A site that mixes charged side chains with nonpolar patches, across both strands and loops, poses a double problem: a binder must cover the greasy surface while compensating any charge it strips of water. The target here was a Carboxypeptidase regulatory-like domain-containing protein, and the binder a helical miniprotein of 93 residues.

Target sequence: MRKTGARLAPGSILFCLLLASSLGAGPRQAAEPAVIAGTVFQEPGFALPRAEVTLTTTTPPEGAKSPKVQKTLTNSRGEYFFRVPPLKAGYLLTARAAGFIAERRPAATSGGPERVDVYITLKPELQKGKEK

Starting binder: MKKYRKLSDEEKERIADYLFIIIIGYGDDENPAESAKKYIKEVAEEYNISEAYATKLFGMAKKQNRRLDDNPEKAKEELKKEYGLDVDFDAED

Every structure, and every gain or loss described, was a computational estimate rather than a measurement. Each variant was compared with its parent, the best design up to that point.

## Variant 1: D17E and I21K

Variant D17E/I21K behaved as a severely compromised binder in the prediction and was discarded. In binder helix 1, D17 had formed a salt bridge with target R83 and touched P33, while I21 lay against target R83, V84 and P85. The variant could not be placed reliably. Lysine may have brought unwelcome positive charge beside target R83, though the longer acid could also have contributed.

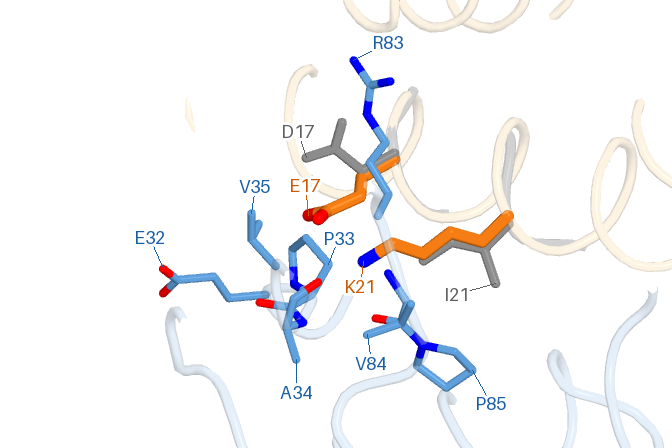
D17E and I21K on the parent's pose near target P33, R83, V84 and P85, with old side chains gray, new ones orange and target residues blue. Dashes in these pictures mark polar contacts in a single prediction; a bond that most other predictions lack is treated as absent in the text.

## Variant 2: Y18F and Q64R

With Y18F and Q64R, predicted binding moved sharply downward, and the parent stayed. Binder Y18, in helix 1, had contacted target L14 and L17. Binder Q64, in helix 3, had rested on target F81 and hydrogen-bonded to R83. No dependable complex emerged, and the missing hydroxyl could not be separated from the added charge.

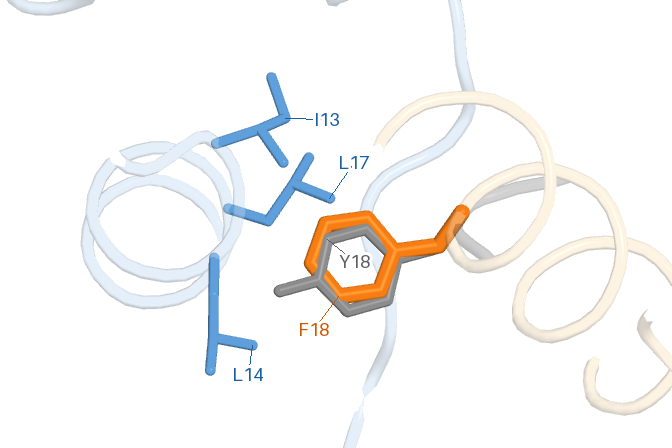
Y18F on the parent's pose, with target I13, L14 and L17.

## Variant 3: Y26F and Q64R

Given Y26F and Q64R, the binder was expected to bind far worse, so neither was kept. The helix 1 residue Y26 had lain against target K65 and P67 and hydrogen-bonded to the K65 backbone. Phenylalanine lacks the hydroxyl, and arginine risked repelling target R83, but with the pose uncertain both explanations remained conjecture.

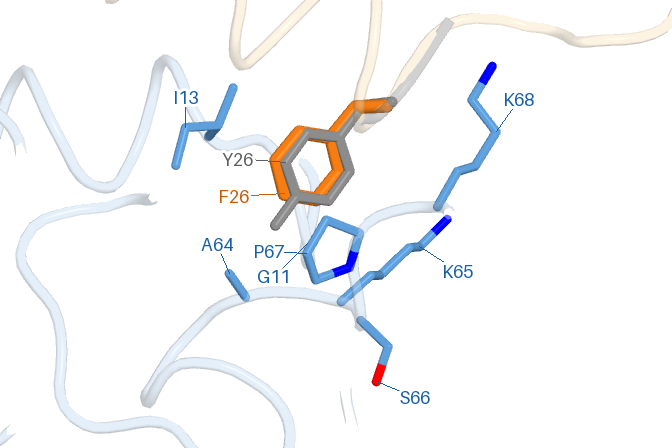
Y26F on the parent's pose, beside target K65, S66 and P67.

## Variant 4: Y18F and D29L

Y18F with D29L appeared to impair modelled binding greatly and was set aside. Binder loop residue D29 had formed a salt bridge with target K68, which leucine cannot make. The variant found no convincing position on the target. Y18F had now featured in two losses, but never alone.

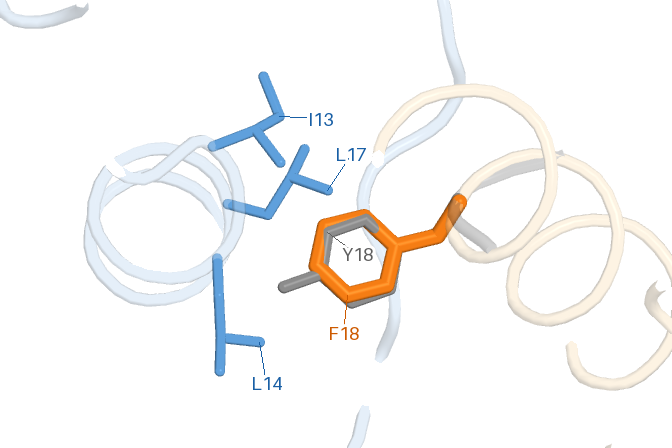
Y18F overlaid on the parent's pose near target I13, L14 and L17.

## Variant 5: R14A and D17Q

R14A and D17Q within binder helix 1 strongly disfavored predicted binding, leaving the parent in place. R14 had contacted target A30 and paired with target E32, while D17 paired with target R83. Removing both complementary charges plausibly explained why no trustworthy pose remained.

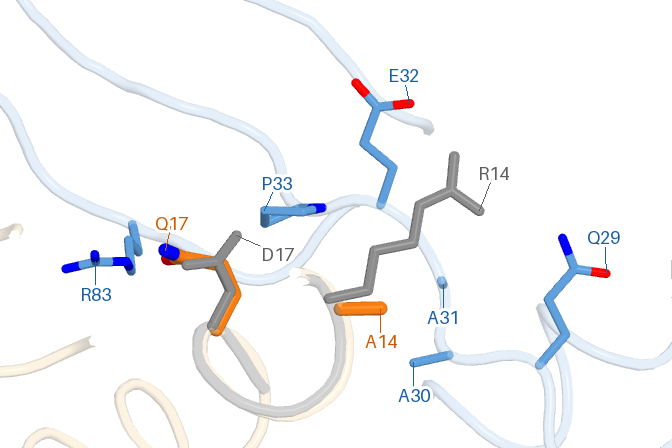
R14A and D17Q on the parent's pose, with target A30, E32, P33 and R83.

## Variant 6: E46L and R67P

Variant E46L/R67P was modelled as a much poorer binder and was dropped. Binder E46, in helix 2, had touched target L18. Binder loop residue R67 had met target N75 and hydrogen-bonded to the backbone of L73 and E79. Proline cannot donate hydrogen bonds and restricts the chain, a possible cause, although no reliable complex was available to inspect.

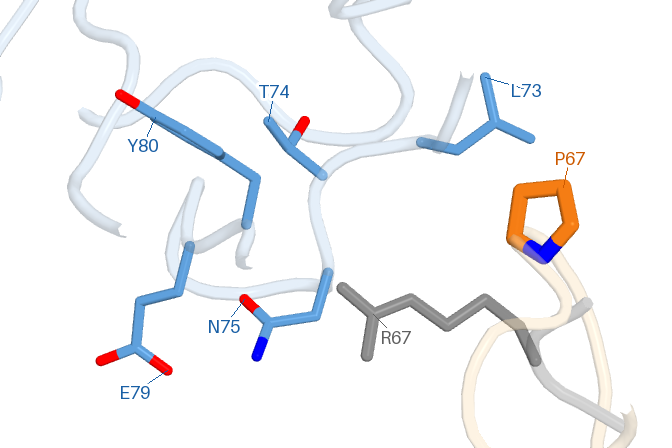
R67P on the parent's pose, near target L73, N75 and E79.

## Variant 7: R5E and I22L

For R5E with I22L, the direction of computed binding was downward, and the parent stood. Binder loop position 5 only grazed target R28 with either charge. In helix 1, I22 had brushed target I13 and L14, whereas leucine held no lasting contact. Binder Y18 also lost target L17, and binder E46 lost target L18, suggesting an indirect cost.

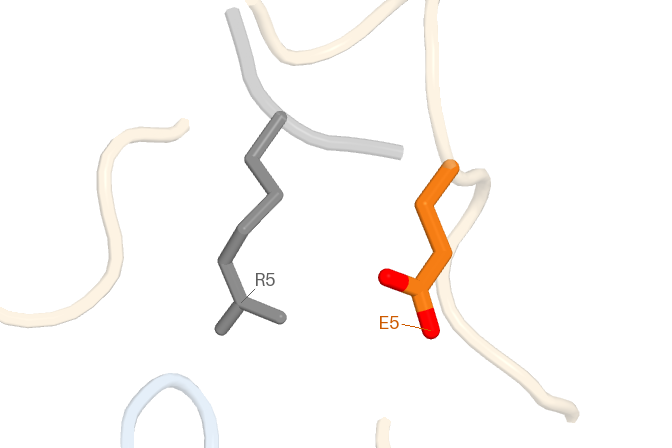
R5E with the old binder laid onto the new pose, and no target residue near enough to draw.

## Variant 8: D17A and I23L

A binder carrying D17A and I23L was predicted to bind far worse and was not retained. In helix 1, I23 had only skimmed target K68, whereas D17 had been salt-bridged to target R83. The variant's placement was uncertain. Loss of the acid seemed the likelier cause, though it was not tested separately.

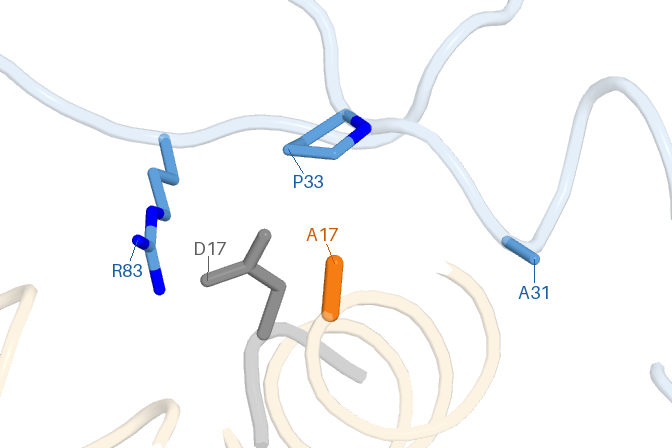
D17A with target A31, P33 and R83.

## Variant 9: I24Y and R67T

I24Y and R67T appeared to weaken predicted binding severely, and the starting design remained the parent. Binder I24, in helix 1, had made marginal contact with target K68 and Q70. Tyrosine may have crowded that spot, or threonine may have been too short to reach the target backbone at L73 and E79. No credible pose settled the matter.

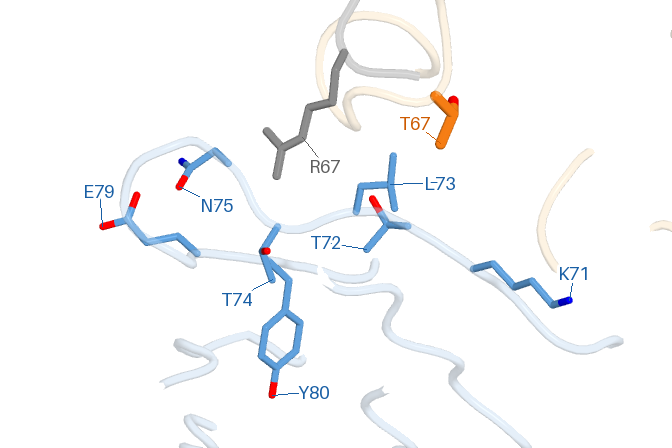
R67T on the parent's pose, with target L73, N75 and E79.

## Variant 10: G25Y and Y26F

G25Y and Y26F within binder helix 1 favored predicted binding, and this variant became the parent. G25 had offered only a backbone hydrogen bond to target K68. Y25 instead lay against target V84, P85 and Y91 and hydrogen-bonded to Q70, a setting suited to a nonpolar ring with a polar tip. Binder position 26 left target K65 and P67 for G11, G63, A64 and P85.

The binder moved as well. Its I22 gained target G11, while its R14 lost packing against target E32, its Y18 left target L17, and its G27 gave up a hydrogen bond to target K68. The new aromatic packing probably outweighed these losses. Y26F had been part of a loss in variant 3, so its effect either depended on context or was masked by its partner.

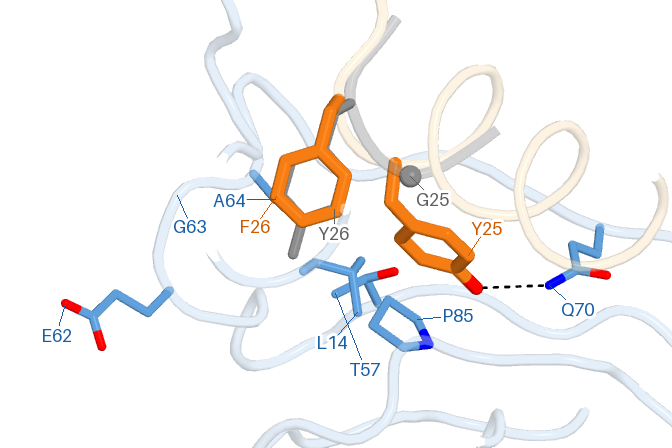
G25Y and Y26F with the old binder laid onto the new pose, near target G63, A64, Q70 and P85.

## Variant 11: D29P and Q64R

Variant D29P/Q64R behaved as an improved binder in the model and became the new parent. Binder D29 had hydrogen-bonded to target S66 and paired with K68; proline instead nestled against target K65 and S66. Binder position 64 lost its packing on target F81 and its hydrogen bond to R83, and now held a like charge near that arginine.

The pose shifted again. Binder Y18 gained target A30, binder Y47 gained target P27 and a hydrogen bond to the R28 backbone, and binder I22 left target G11. Proline may have stiffened the loop in a useful shape, but neither change was isolated, and the contacts of R64 did not explain the gain.

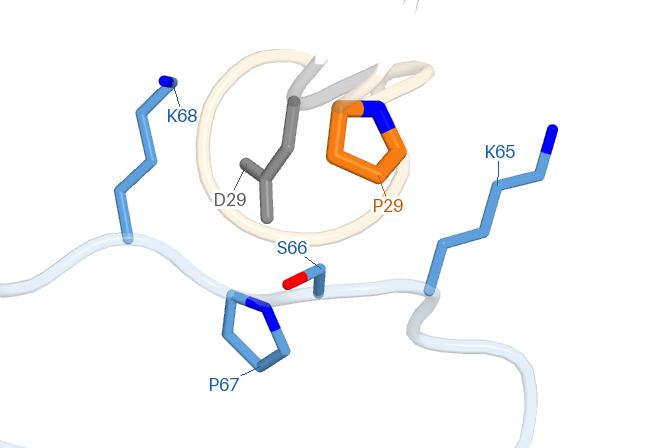
D29P beside target K65, S66, P67 and K68.

## Variant 12: I15M and I24A

With I15M and I24A, computed binding turned steeply downward, and both were rejected. In binder helix 1, I15 had no persistent target contact, and I24 shared a backbone hydrogen bond with target K68. Alanine could make that bond too, so the contacts did not explain the absence of a clear pose. Packing within the binder may have suffered.

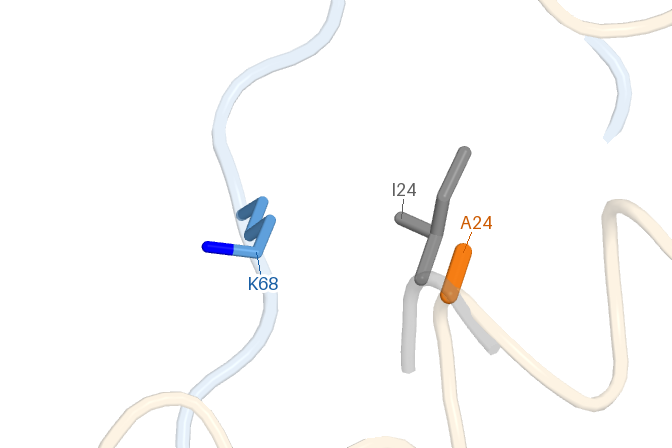
I24A on the parent's pose, next to target K68.

## Variant 13: D17N and Y25H

Given D17N and Y25H, the binder was expected to bind much more weakly, and the parent was kept. Binder Y25 had covered target P67, V84, P85 and Y91, with hydrogen bonds to Q70 and the K65 backbone. Histidine is smaller and more polar, and asparagine removed the charge facing target R83. Either could have accounted for the unresolved pose.

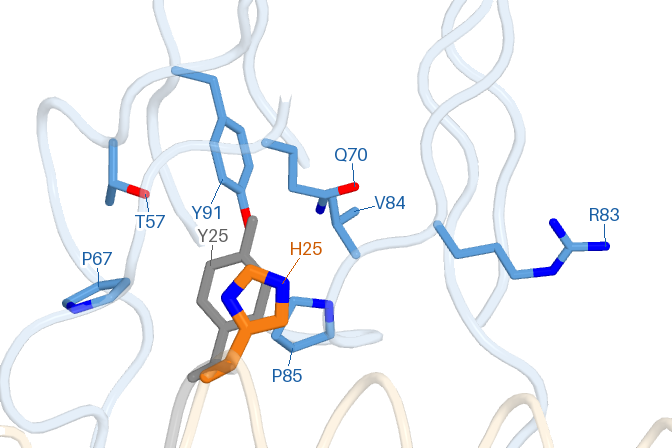
Y25H on the parent's pose, among target P67, Q70, V84, P85 and Y91.

## Variant 14: Y18I and R66D

Y18I with R66D appeared to impair computed binding heavily and was discarded. Binder Y18 had spanned target L23, G26, P27 and A30, whereas isoleucine reached only L19. Position 66, in binder helix 3, barely reached target K71 before or after. In the shifted pose, binder E10 gained a salt bridge to target R28, but binder Y47 lost its hold on P27 and R28. The ring at position 18 may have helped align this target loop.

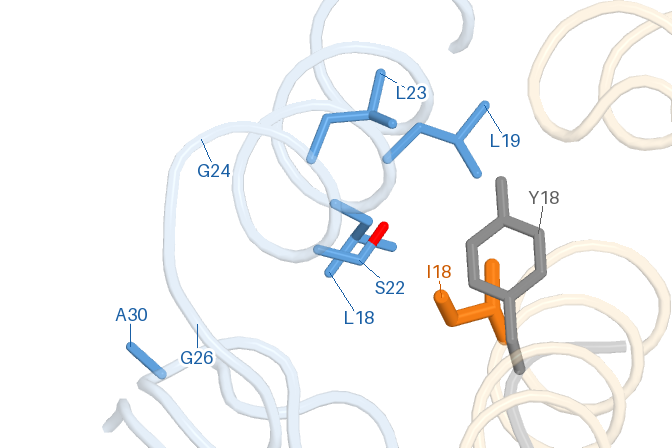
Y18I with target L19, L23, G26 and A30.

## Variant 15: R14Q and I24L

R14Q and I24L within binder helix 1 greatly disfavored modelled binding and were not carried forward. In this parent R14 only skirted the target loop from P27 to E32, and I24 bonded to target K68 through its backbone. These contacts gave little reason for the lack of a reliable pose, although longer-range attraction or isoleucine's branched shape may have mattered.

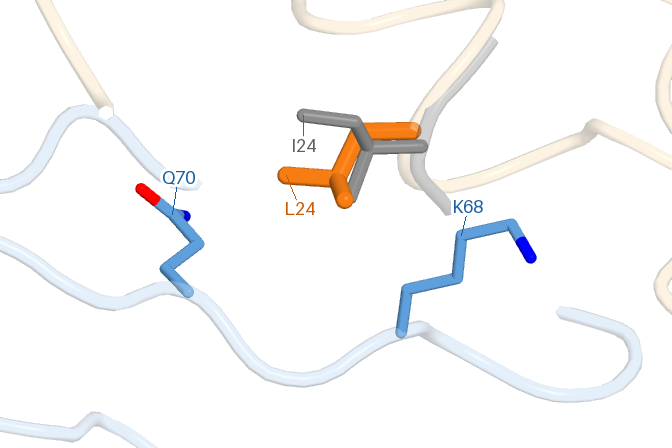
I24L on the parent's pose, with target K68 and Q70.

## Variant 16: V43L and E46Y

Variant V43L/E46Y was predicted to be a compromised binder, so the parent stayed. In binder helix 2, V43 had brushed target P27, while leucine met I13 and C16. Binder position 46 exchanged a backbone hydrogen bond with target R28 for one to the P27 backbone, plus packing on I13 and L17.

Binder Y18 and Y39 gained target C16 and G11, respectively, but binder I21 left target R83 and binder Y47 lost its bond to the R28 backbone. Engaging the target's greasy N-terminal segment apparently did not repay those losses.

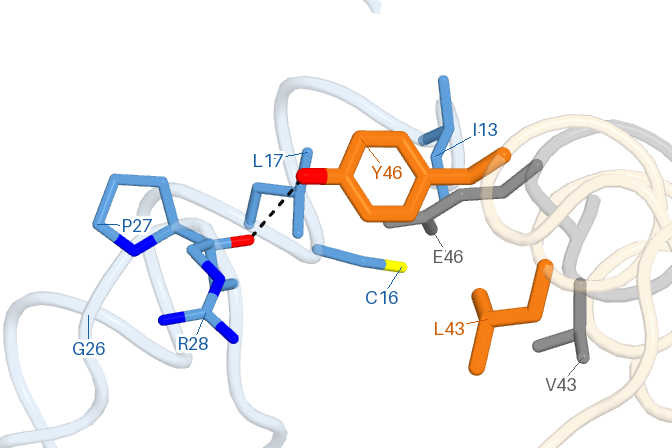
V43L and E46Y with target I13, C16, L17, P27 and R28.

## Variant 17: R66F and Y83I

For R66F with Y83I, predicted binding went far downward, and neither was adopted. Where binder R66 had grazed target K71, F66 lay against V69 and Q70 and made a backbone hydrogen bond with K71. In binder helix 4, Y83 had rested on target K68, which isoleucine hardly reached.

As the pose moved, binder N65 and L68 gained target K71, and binder Y18 gained target F15. However, binder F20 and I21 both left target R83, and N65 lost its bond to target Q70, probably an unfavorable exchange.

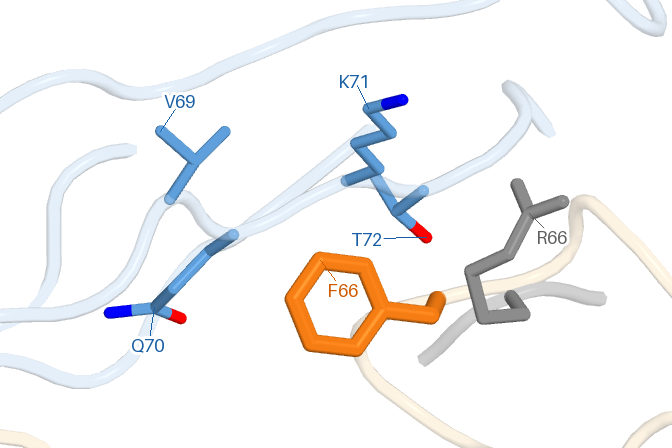
R66F beside target V69, Q70, K71 and T72.

## Variant 18: R14M and F26L

A binder given R14M and F26L was expected to bind far worse and was set aside. Binder F26 had covered target G63, A64 and P85, a surface likely to suit a flat ring better than a branched chain. Methionine also removed a charge near target E32. With no secure pose, the two effects remained entangled.

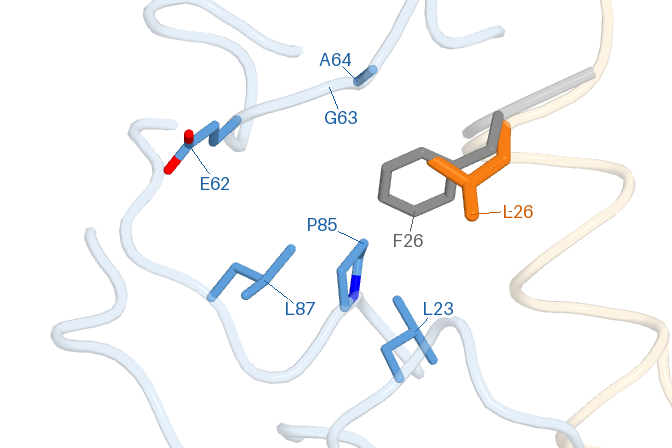
F26L on the parent's pose, near target G63, A64 and P85.

## Variant 19: G27Q and P29L

G27Q and P29L appeared to reduce predicted binding drastically, leaving the parent unchanged. In this binder loop, G27 had lightly touched target K65, and glutamine added only a glancing approach to K68. Leucine kept proline's contact with target S66 but lost K65. Such small differences hardly explained so large a drop; glycine and proline may have been setting the loop's shape.

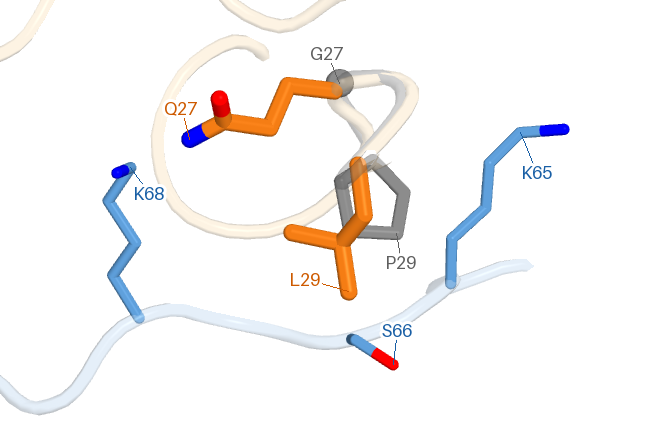
G27Q and P29L with target K65, S66 and K68.

## What the predictions favored

The best design was variant 11, which carried G25Y, Y26F, D29P and Q64R and was predicted to bind far better than the start, with a confidently modelled interface.

Final binder: MKKYRKLSDEEKERIADYLFIIIIYFGDPENPAESAKKYIKEVAEEYNISEAYATKLFGMAKKRNRRLDDNPEKAKEELKKEYGLDVDFDAED

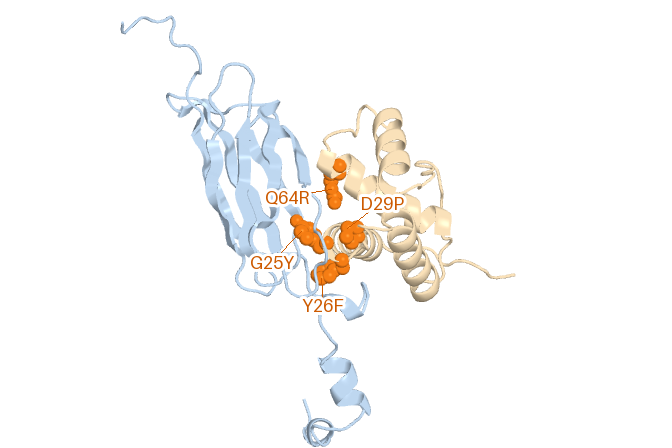
The whole final complex, with the target pale blue, the binder pale orange and side chains that differ from the start as orange spheres.

The predictions favored an interface carried by binder helix 1: a short acid at 17 to pair with target R83, and nonpolar F20 and I21 against that arginine, with I21 extending to target V84 and P85. They also favored tyrosine at binder 25, packing around target P85 while bonding to Q70, and phenylalanine at 26 over target G63 and A64.

Around this core, binder Y18 and Y47 held the target loop near P27, and binder P29 fitted against target K65 and S66. Binder N65 and R67 supplied hydrogen bonds along the target strand from Q70 to L73, while binder Y83 covered target K68. Binder R64 was carried along without evidence of a benefit of its own.

The predictions disfavored variants that replaced binder D17, R14, Y18, I24 or R67, put a charge at 21, shrank the side chains at 25 or 26, or replaced the loop's glycine and proline together. New peripheral contacts did not pay when packing on target R83 was lost. Because every variant carried paired changes, these preferences remained inferences for any single position.